# A nanobody against a DUF1653 domain

The target is a DUF1653 domain-containing protein from the Microgenomates group, possibly a single domain of it. Its site consists mainly of β-strands, which present hydrophobic side chains alongside histidines and charged residues.

Target sequence: MAETINESVSVNFLFNHLKGTAYPWVIFWRGRRYTITKVGLHHTVRDGRVLFHLYSVTDGTTFFHLRFDTENLSWKLLEISYDNN

Starting nanobody sequence: EVQVVESGGGLVQPGGSLRLSCAASGFTSSGSTRWYGWYRQAPGNQHERVAIILPAGTAYYPDSVKGRFTISRDNAKNTGYLQMNSLKSEDTAVYYCAAWGLRDFDKDYWGQGTQVTVSS

Every structure and outcome here is a computed prediction, untested by experiment. Numbering is sequential along each chain and follows no antibody scheme.

At the outset, the binder's CDR1 meets target Met1, Leu41 and Phe63, its CDR2 lies against target His65 and Glu79, and its CDR3 reaches target Lys38, Phe63 and Asp83. Each design mutates the best binder so far, called the working design.

## 1. L54Q+R103F

Against the target, L54Q+R103F is predicted to make a far worse binder. Binder Leu54 originally rests against target His65, Leu78 and Glu79, while binder Arg103 forms a salt bridge with target Asp83. The mutant cannot be placed reliably. Either the added polarity or the lost charge could be responsible.

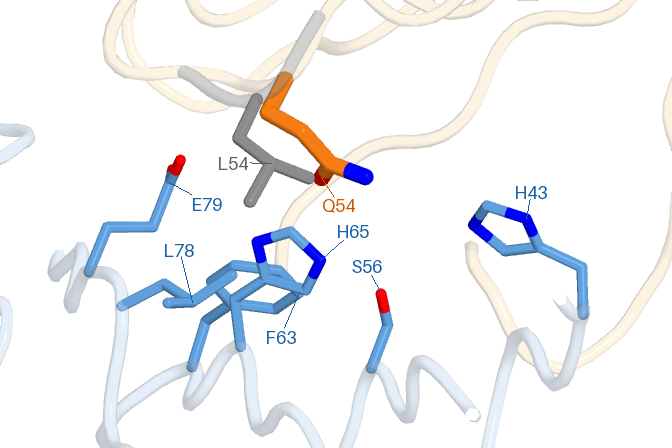
L54Q, with the old side chain gray, the new one orange, and target residues including His65, Leu78 and Glu79 blue. These views use one predicted model apiece and draw its polar contacts as dashes; the text follows the consensus of the predictions, so the two can differ.

## 2. G57N

Assuming the binder acquires G57N, the complex is expected to be more stable. Binder Gly57 makes a backbone hydrogen bond to target Glu79, which the asparagine only grazes. Elsewhere, binder Ile52, Pro55 and Tyr60 gain contacts with target Leu41, Phe63 and His43, respectively, as some packing on target His65 and Leu78 disappears. The benefit may lie in this resettling of CDR2. G57N enters the working design.

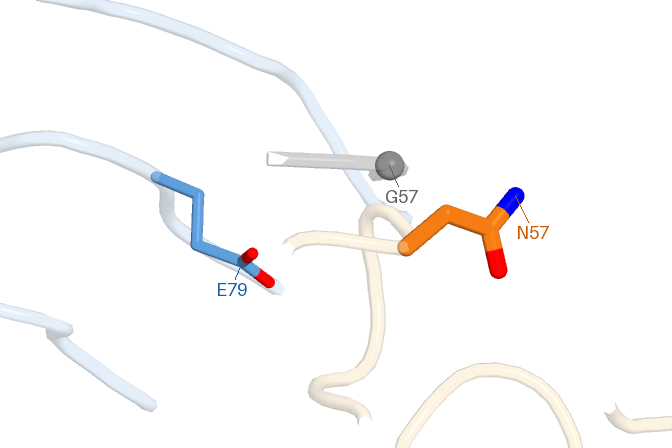
G57N beside target Glu79.

## 3. T33M

Given T33M, the model expects greatly diminished binding. Binder Thr33 sits against target Ser81 and Tyr82, and with methionine no dependable binding mode emerges. A long, flexible chain may fit poorly where a compact, branched one lies.

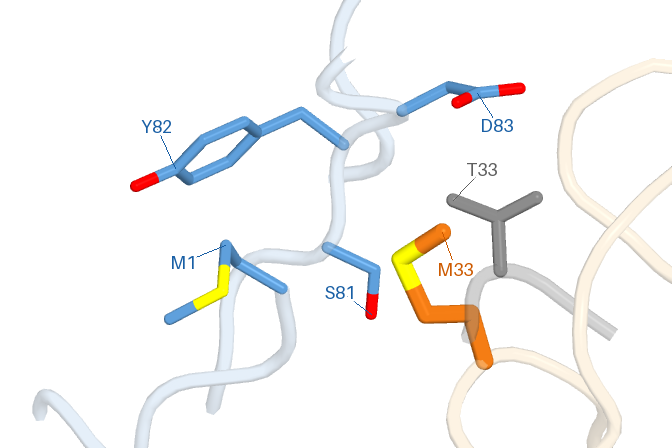
T33M near target Met1, Ser81, Tyr82 and Asp83.

## 4. A56G

A56G makes for a much poorer binder in the prediction. Binder Ala56 nestles among target Ala2, Glu3 and Glu79, with a backbone hydrogen bond to the last. The mutant's placement is uncertain, but glycine removes a methyl group and frees the backbone, which could loosen both kinds of contact.

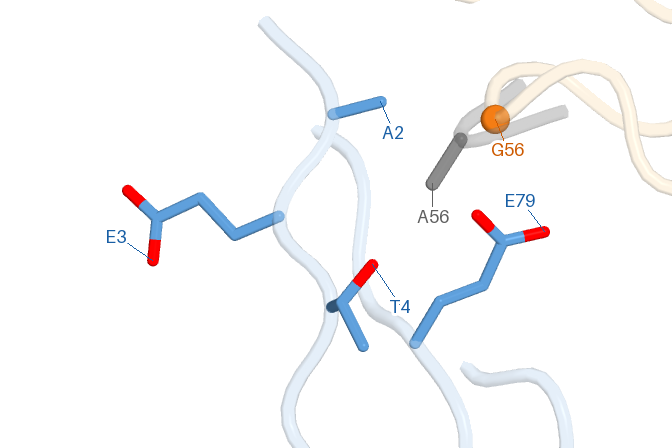
A56G among target Ala2, Glu3, Thr4 and Glu79.

## 5. P55A+L102I

With P55A+L102I, the modelled complex is less stable. Binder Pro55 touches target Phe63 and Ser81, and binder Leu102 covers target Thr61, Thr62 and Phe63. Both mutations thus reshape partners of the same aromatic ring. No trustworthy arrangement results, and their effects cannot be separated.

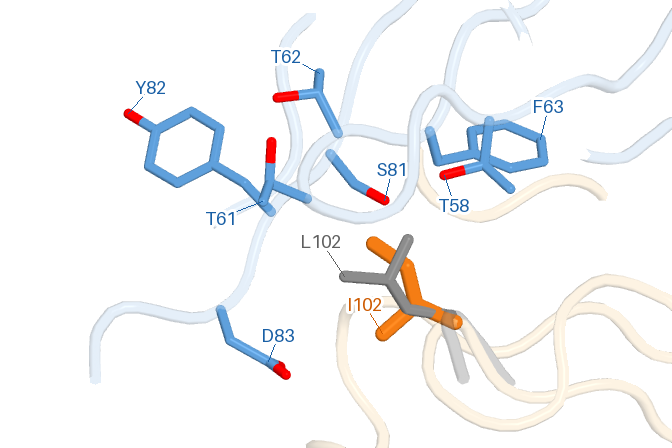
L102I overlaid on the earlier design's pose, near target Thr61, Thr62 and Phe63.

## 6. T33Y+L54N

Binding is expected to fall sharply with T33Y+L54N. In the working design, binder Thr33 meets target Ser81 and Tyr82, and binder Leu54 meets target Phe63, His65 and Glu79. The mutant finds no convincing position. Crowding by tyrosine and loss of nonpolar surface with asparagine are both plausible causes.

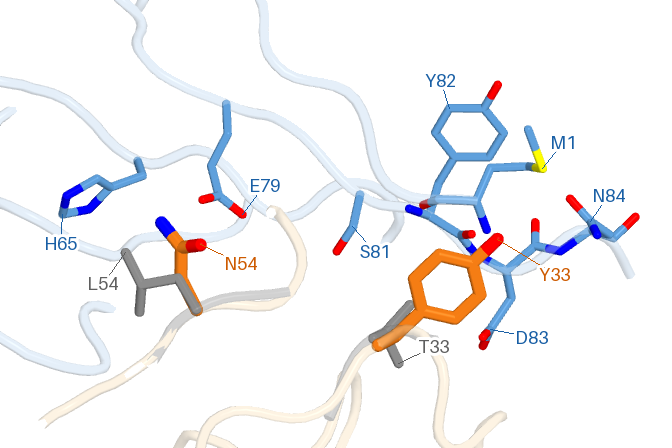
T33Y+L54N overlaid on the earlier design's pose, with target His65, Glu79, Ser81 and Tyr82.

## 7. W35L

W35L yields a better predicted binder. Binder Trp35 spans target Leu41, Ser56 and Phe63, whereas leucine keeps only Phe63. However, binder Trp100 takes up target Leu41, binder Ser32 gains a backbone hydrogen bond to target Ser81, and binder Thr33 reaches target Asp83. The smaller residue may let its neighbours settle closer, although binder Arg103 loses its salt bridge. The working design now carries W35L+G57N.

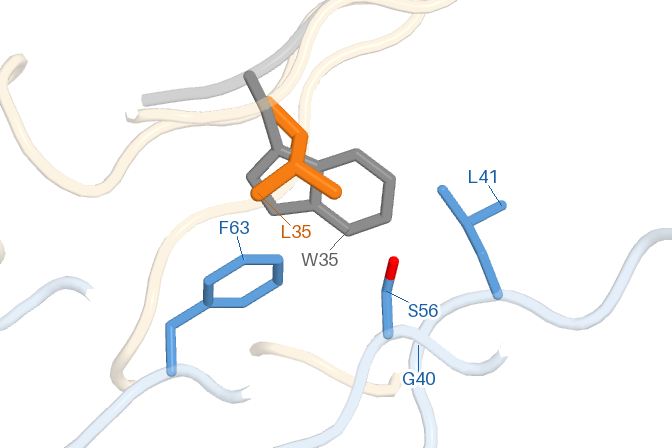
W35L facing target Gly40, Leu41, Ser56 and Phe63.

## 8. T33M

If the updated working design acquires T33M, the complex is predicted to be far less stable. Methionine retains contact with target Ser81 and Tyr82 but trades Asp83 for Met1. Hydrogen bonds from binder Ser30 to target Asp83, and from binder Ser32 to the backbone of target Met1, disappear. The longer side chain seems to disturb the surrounding loop.

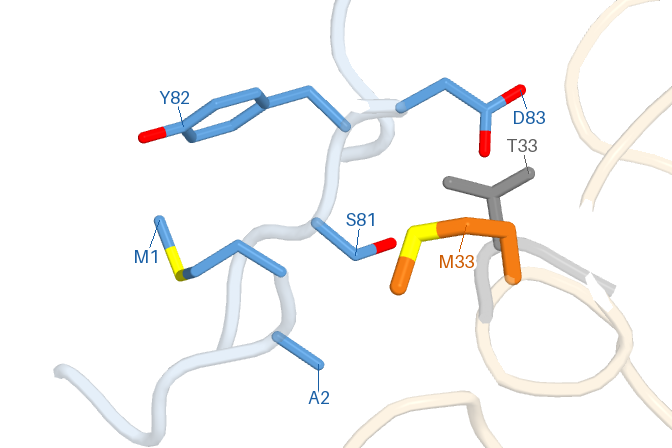
T33M with target Met1, Ala2, Ser81, Tyr82 and Asp83.

## 9. I52L

Given I52L, the model anticipates improved binding. Binder Ile52 touches only target Leu41. Leucine also reaches target His43, which gains a hydrogen bond from Arg49 of the binder's framework. Since the two side chains are isomers, the advantage probably comes from shape, with the branch one carbon farther out. I52L joins the working design.

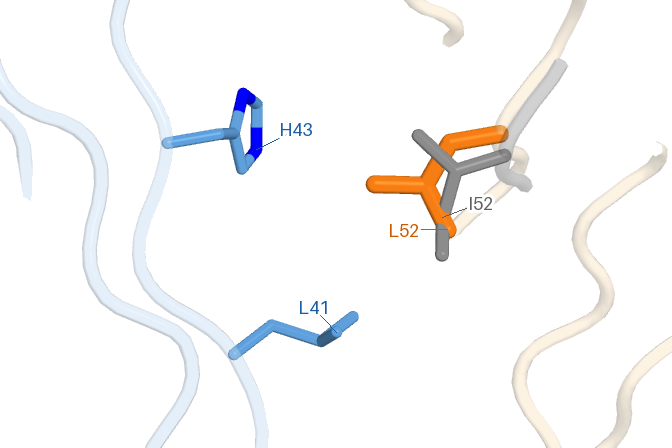
I52L beside target Leu41 and His43.

## 10. S32G+D104E

S32G+D104E is computed to make a better binder. Glycine gives up the hydrogen bond from binder Ser32 to the backbone of target Met1. Binder Asp104 only brushes target Lys38, and glutamate finds no lasting partner.

Nearby, binder Ser29 replaces Ser30 in bonding to target Asp83, while binder Thr33 leaves target Tyr82, meets Phe63 and hydrogen-bonds to Ser81. Glycine may permit this rearrangement, but neither mutation is tested alone. Both are carried forward.

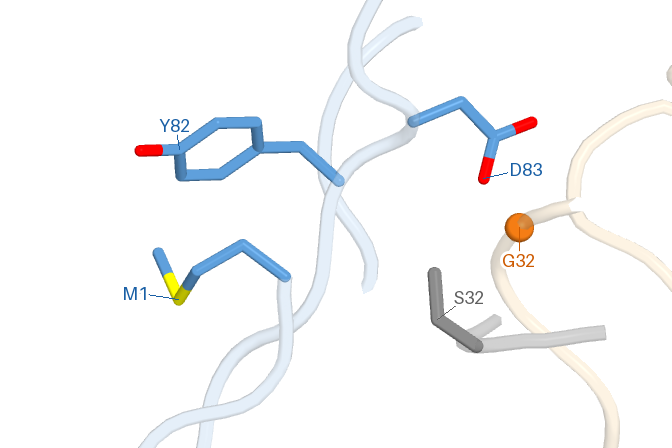
S32G near target Met1, Tyr82 and Asp83.

## 11. L54H+A56F

Once the binder takes on L54H+A56F, the predicted complex is much less stable. Binder Leu54 lies against target His65 and Glu79, and binder Ala56 against target Ala2, Glu3 and Glu79. The new contacts cannot be established. Histidine may be too polar or the wrong shape, or phenylalanine too large.

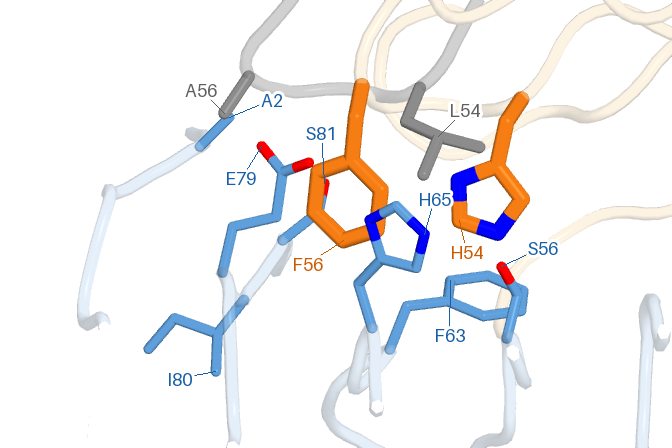
L54H+A56F with target Ala2, Phe63, His65 and Glu79.

## 12. F105K+D106Y

With F105K+D106Y, expected binding is diminished. Binder Phe105 covers target Gly40, Ser56, Val57, Thr58 and Phe63, whereas lysine merely skims target Lys38. Binder residue 106, now tyrosine, shifts from target Lys38 to Thr58 and Phe63. The new ring appears to replace the old only in part, though CDR1 contacts also change.

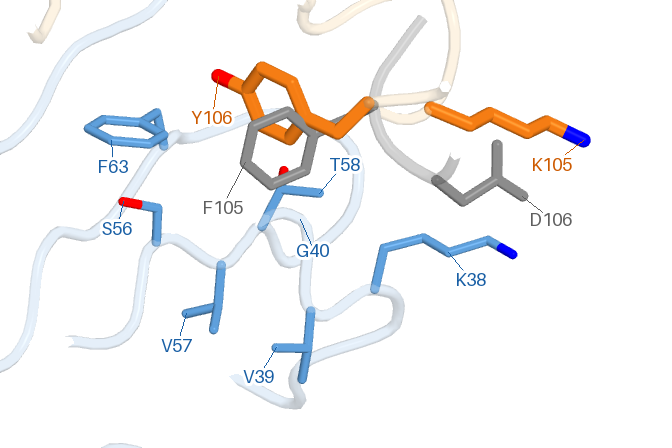
F105K+D106Y over target Lys38, Gly40, Thr58 and Phe63.

## 13. P55D

Against this target, P55D is predicted to give a far weaker binder. Binder Pro55 rests on target Phe63 and Ser81, and the mutant has no well-defined docking position. Aspartate removes proline's backbone restraint and would bring a charge beside an aromatic ring, either of which may be costly.

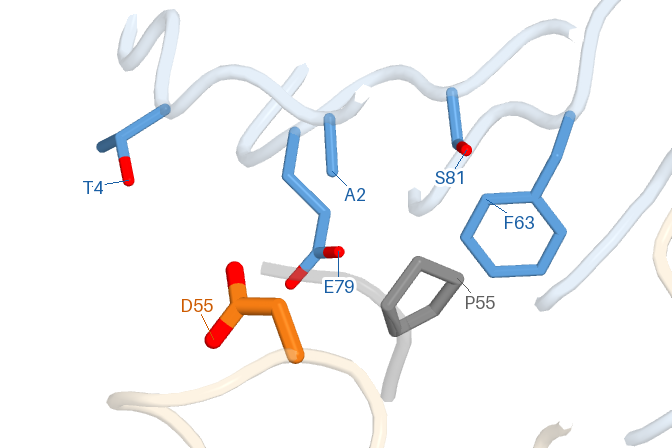
P55D overlaid on the earlier design's pose, near target Phe63, Glu79 and Ser81.

## 14. L52Q

Assuming the binder acquires L52Q, the modelled complex loses much of its stability. Binder Leu52 bridges target Leu41 and His43, while glutamine leaves the binding geometry unresolved. Taken with the isoleucine result, this suggests that the position needs nonpolar character as well as a suitable shape.

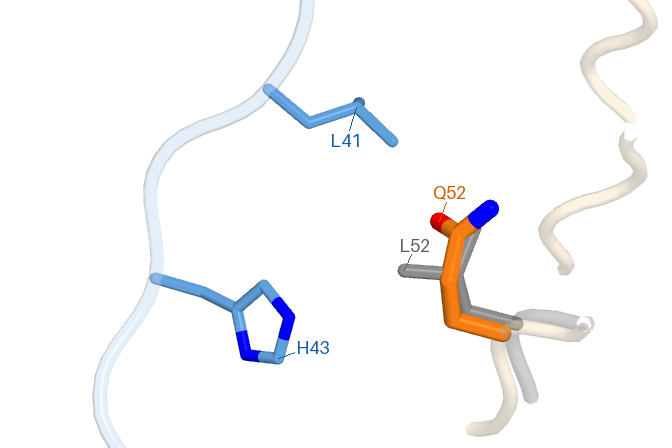
L52Q beside target Leu41 and His43.

## 15. S29G

Given S29G, the model expects much weaker binding. Glycine lacks the hydroxyl of binder Ser29, and the hydrogen bond to target Asp83 is lost. Binder Thr33 also loses its packing on target Phe63, its hydrogen bond to Ser81 and its backbone bond to Asp83. New contacts elsewhere do not compensate, suggesting that the serine helps hold CDR1 in place.

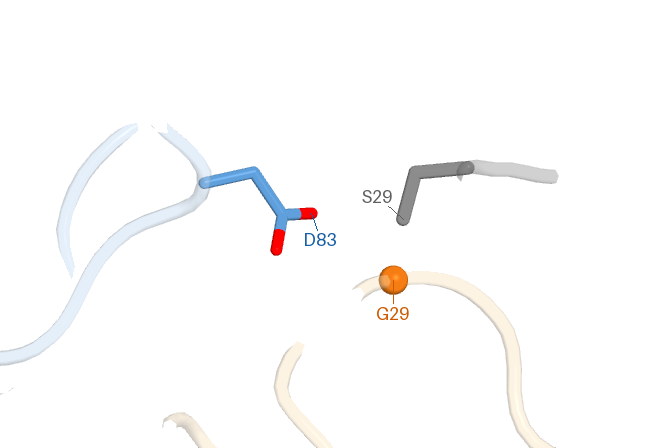
S29G next to target Asp83.

## 16. T33S+L54W

T33S+L54W makes for a far worse predicted binder. Serine keeps a hydrogen bond to target Asp83 but loses threonine's contacts with target Phe63 and Ser81. Tryptophan retains target His65 and Glu79 and adds the target's Leu54 and Leu78. Meanwhile, binder Pro55 leaves target Phe63, and binder Ser29 and Arg49 lose their hydrogen bonds. The missing methyl, the added bulk or both may unsettle the fit.

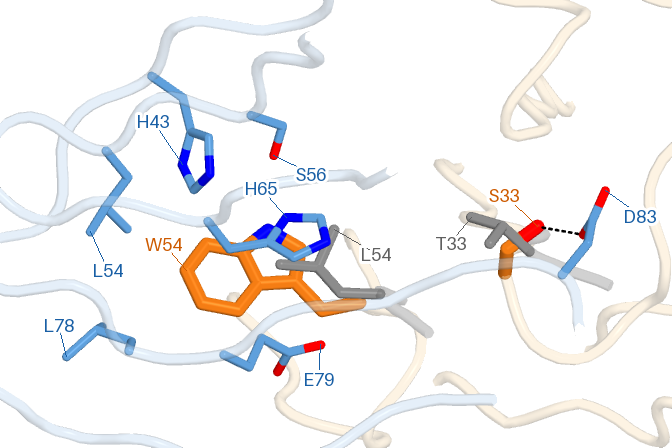
T33S+L54W with target Leu54, His65, Leu78, Glu79 and Asp83.

## 17. T33D

With T33D, the complex is computed to be far less stable. Binder Thr33 engages target Phe63, Ser81 and Asp83, but aspartate holds no persistent contact, and binder Ser29 also releases target Asp83. Repulsion between the two carboxylates is a likely contributor, along with the loss of threonine's close fit.

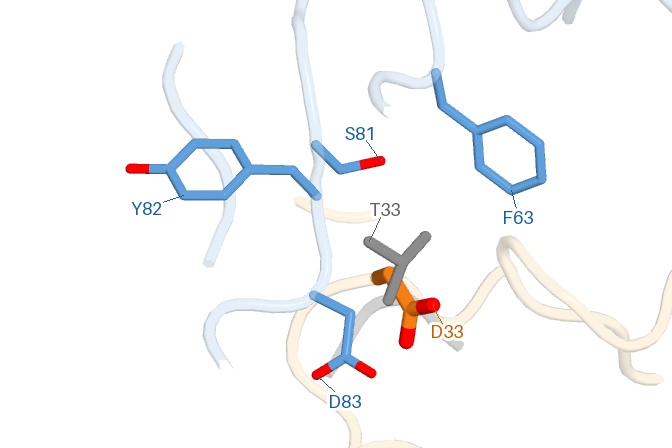
T33D near target Phe63, Ser81, Tyr82 and Asp83.

## 18. T58A

T58A is expected to reduce binding greatly. Binder Thr58 hydrogen-bonds to target Glu79, which alanine scarcely reaches, and binder Leu102 also loses contact with target Asp83. The simplest reading is that the glutamate needs the hydroxyl as a partner. The working design keeps threonine.

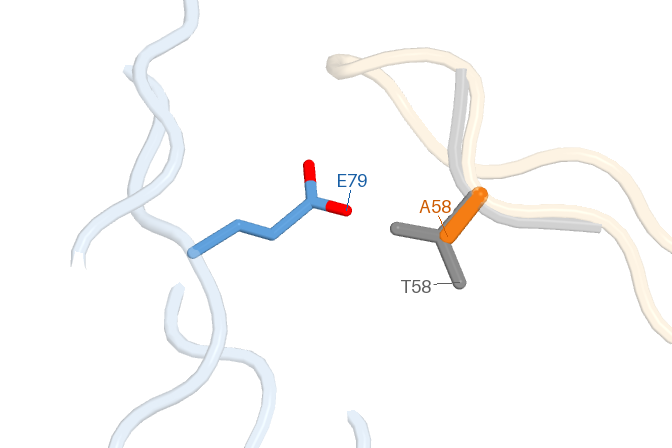
T58A beside target Glu79.

## What the target wants from a binder

The best design overall is design 10, which carries S32G+W35L+I52L+G57N+D104E. It is predicted to bind far better than the starting nanobody, and its interface is modelled with confidence.

Final sequence: EVQVVESGGGLVQPGGSLRLSCAASGFTSSGGTRLYGWYRQAPGNQHERVALILPANTAYYPDSVKGRFTISRDNAKNTGYLQMNSLKSEDTAVYYCAAWGLREFDKDYWGQGTQVTVSS

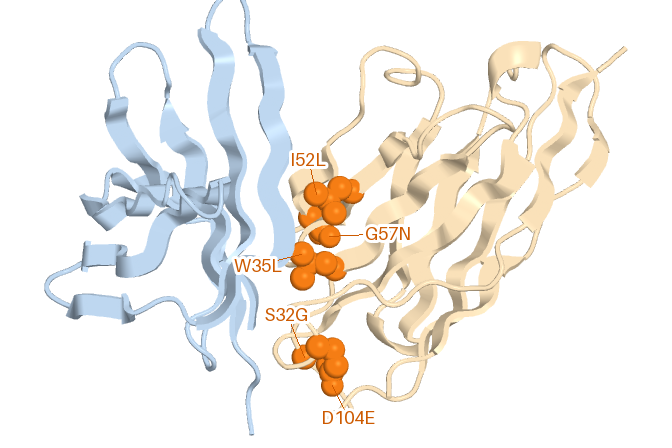
The final complex, with the target pale blue, the binder pale orange and side chains that differ from the start as orange spheres.

The predictions favor well-fitted nonpolar side chains over target Leu41, His43 and Phe63. On the binder, leucine is preferred to tryptophan at 35, and to isoleucine or glutamine at 52, while proline is preferred to aspartate at 55. Binder Leu54, Leu102 and Phe105 also appear worth keeping, although each is changed only alongside another mutation. Binder Tyr60 and Trp100 add packing but remain untested.

Around this patch, the predictions favor small hydroxyl-bearing residues facing the target's acids: binder Ser29 and Thr33 for target Asp83, and binder Thr58 for target Glu79. They also favor binder Ala56 and Asn57 over glycine, and Gly32 with Glu104 as a pair.

The changes to avoid, by these predictions, are extra bulk or negative charge at binder position 33, polar replacements in the hydrophobic patch, and removal of the hydroxyls that meet the target's carboxylates. A side chain that touches more of the target need not improve modelled binding, since its effect on neighbouring contacts can matter as much as its own.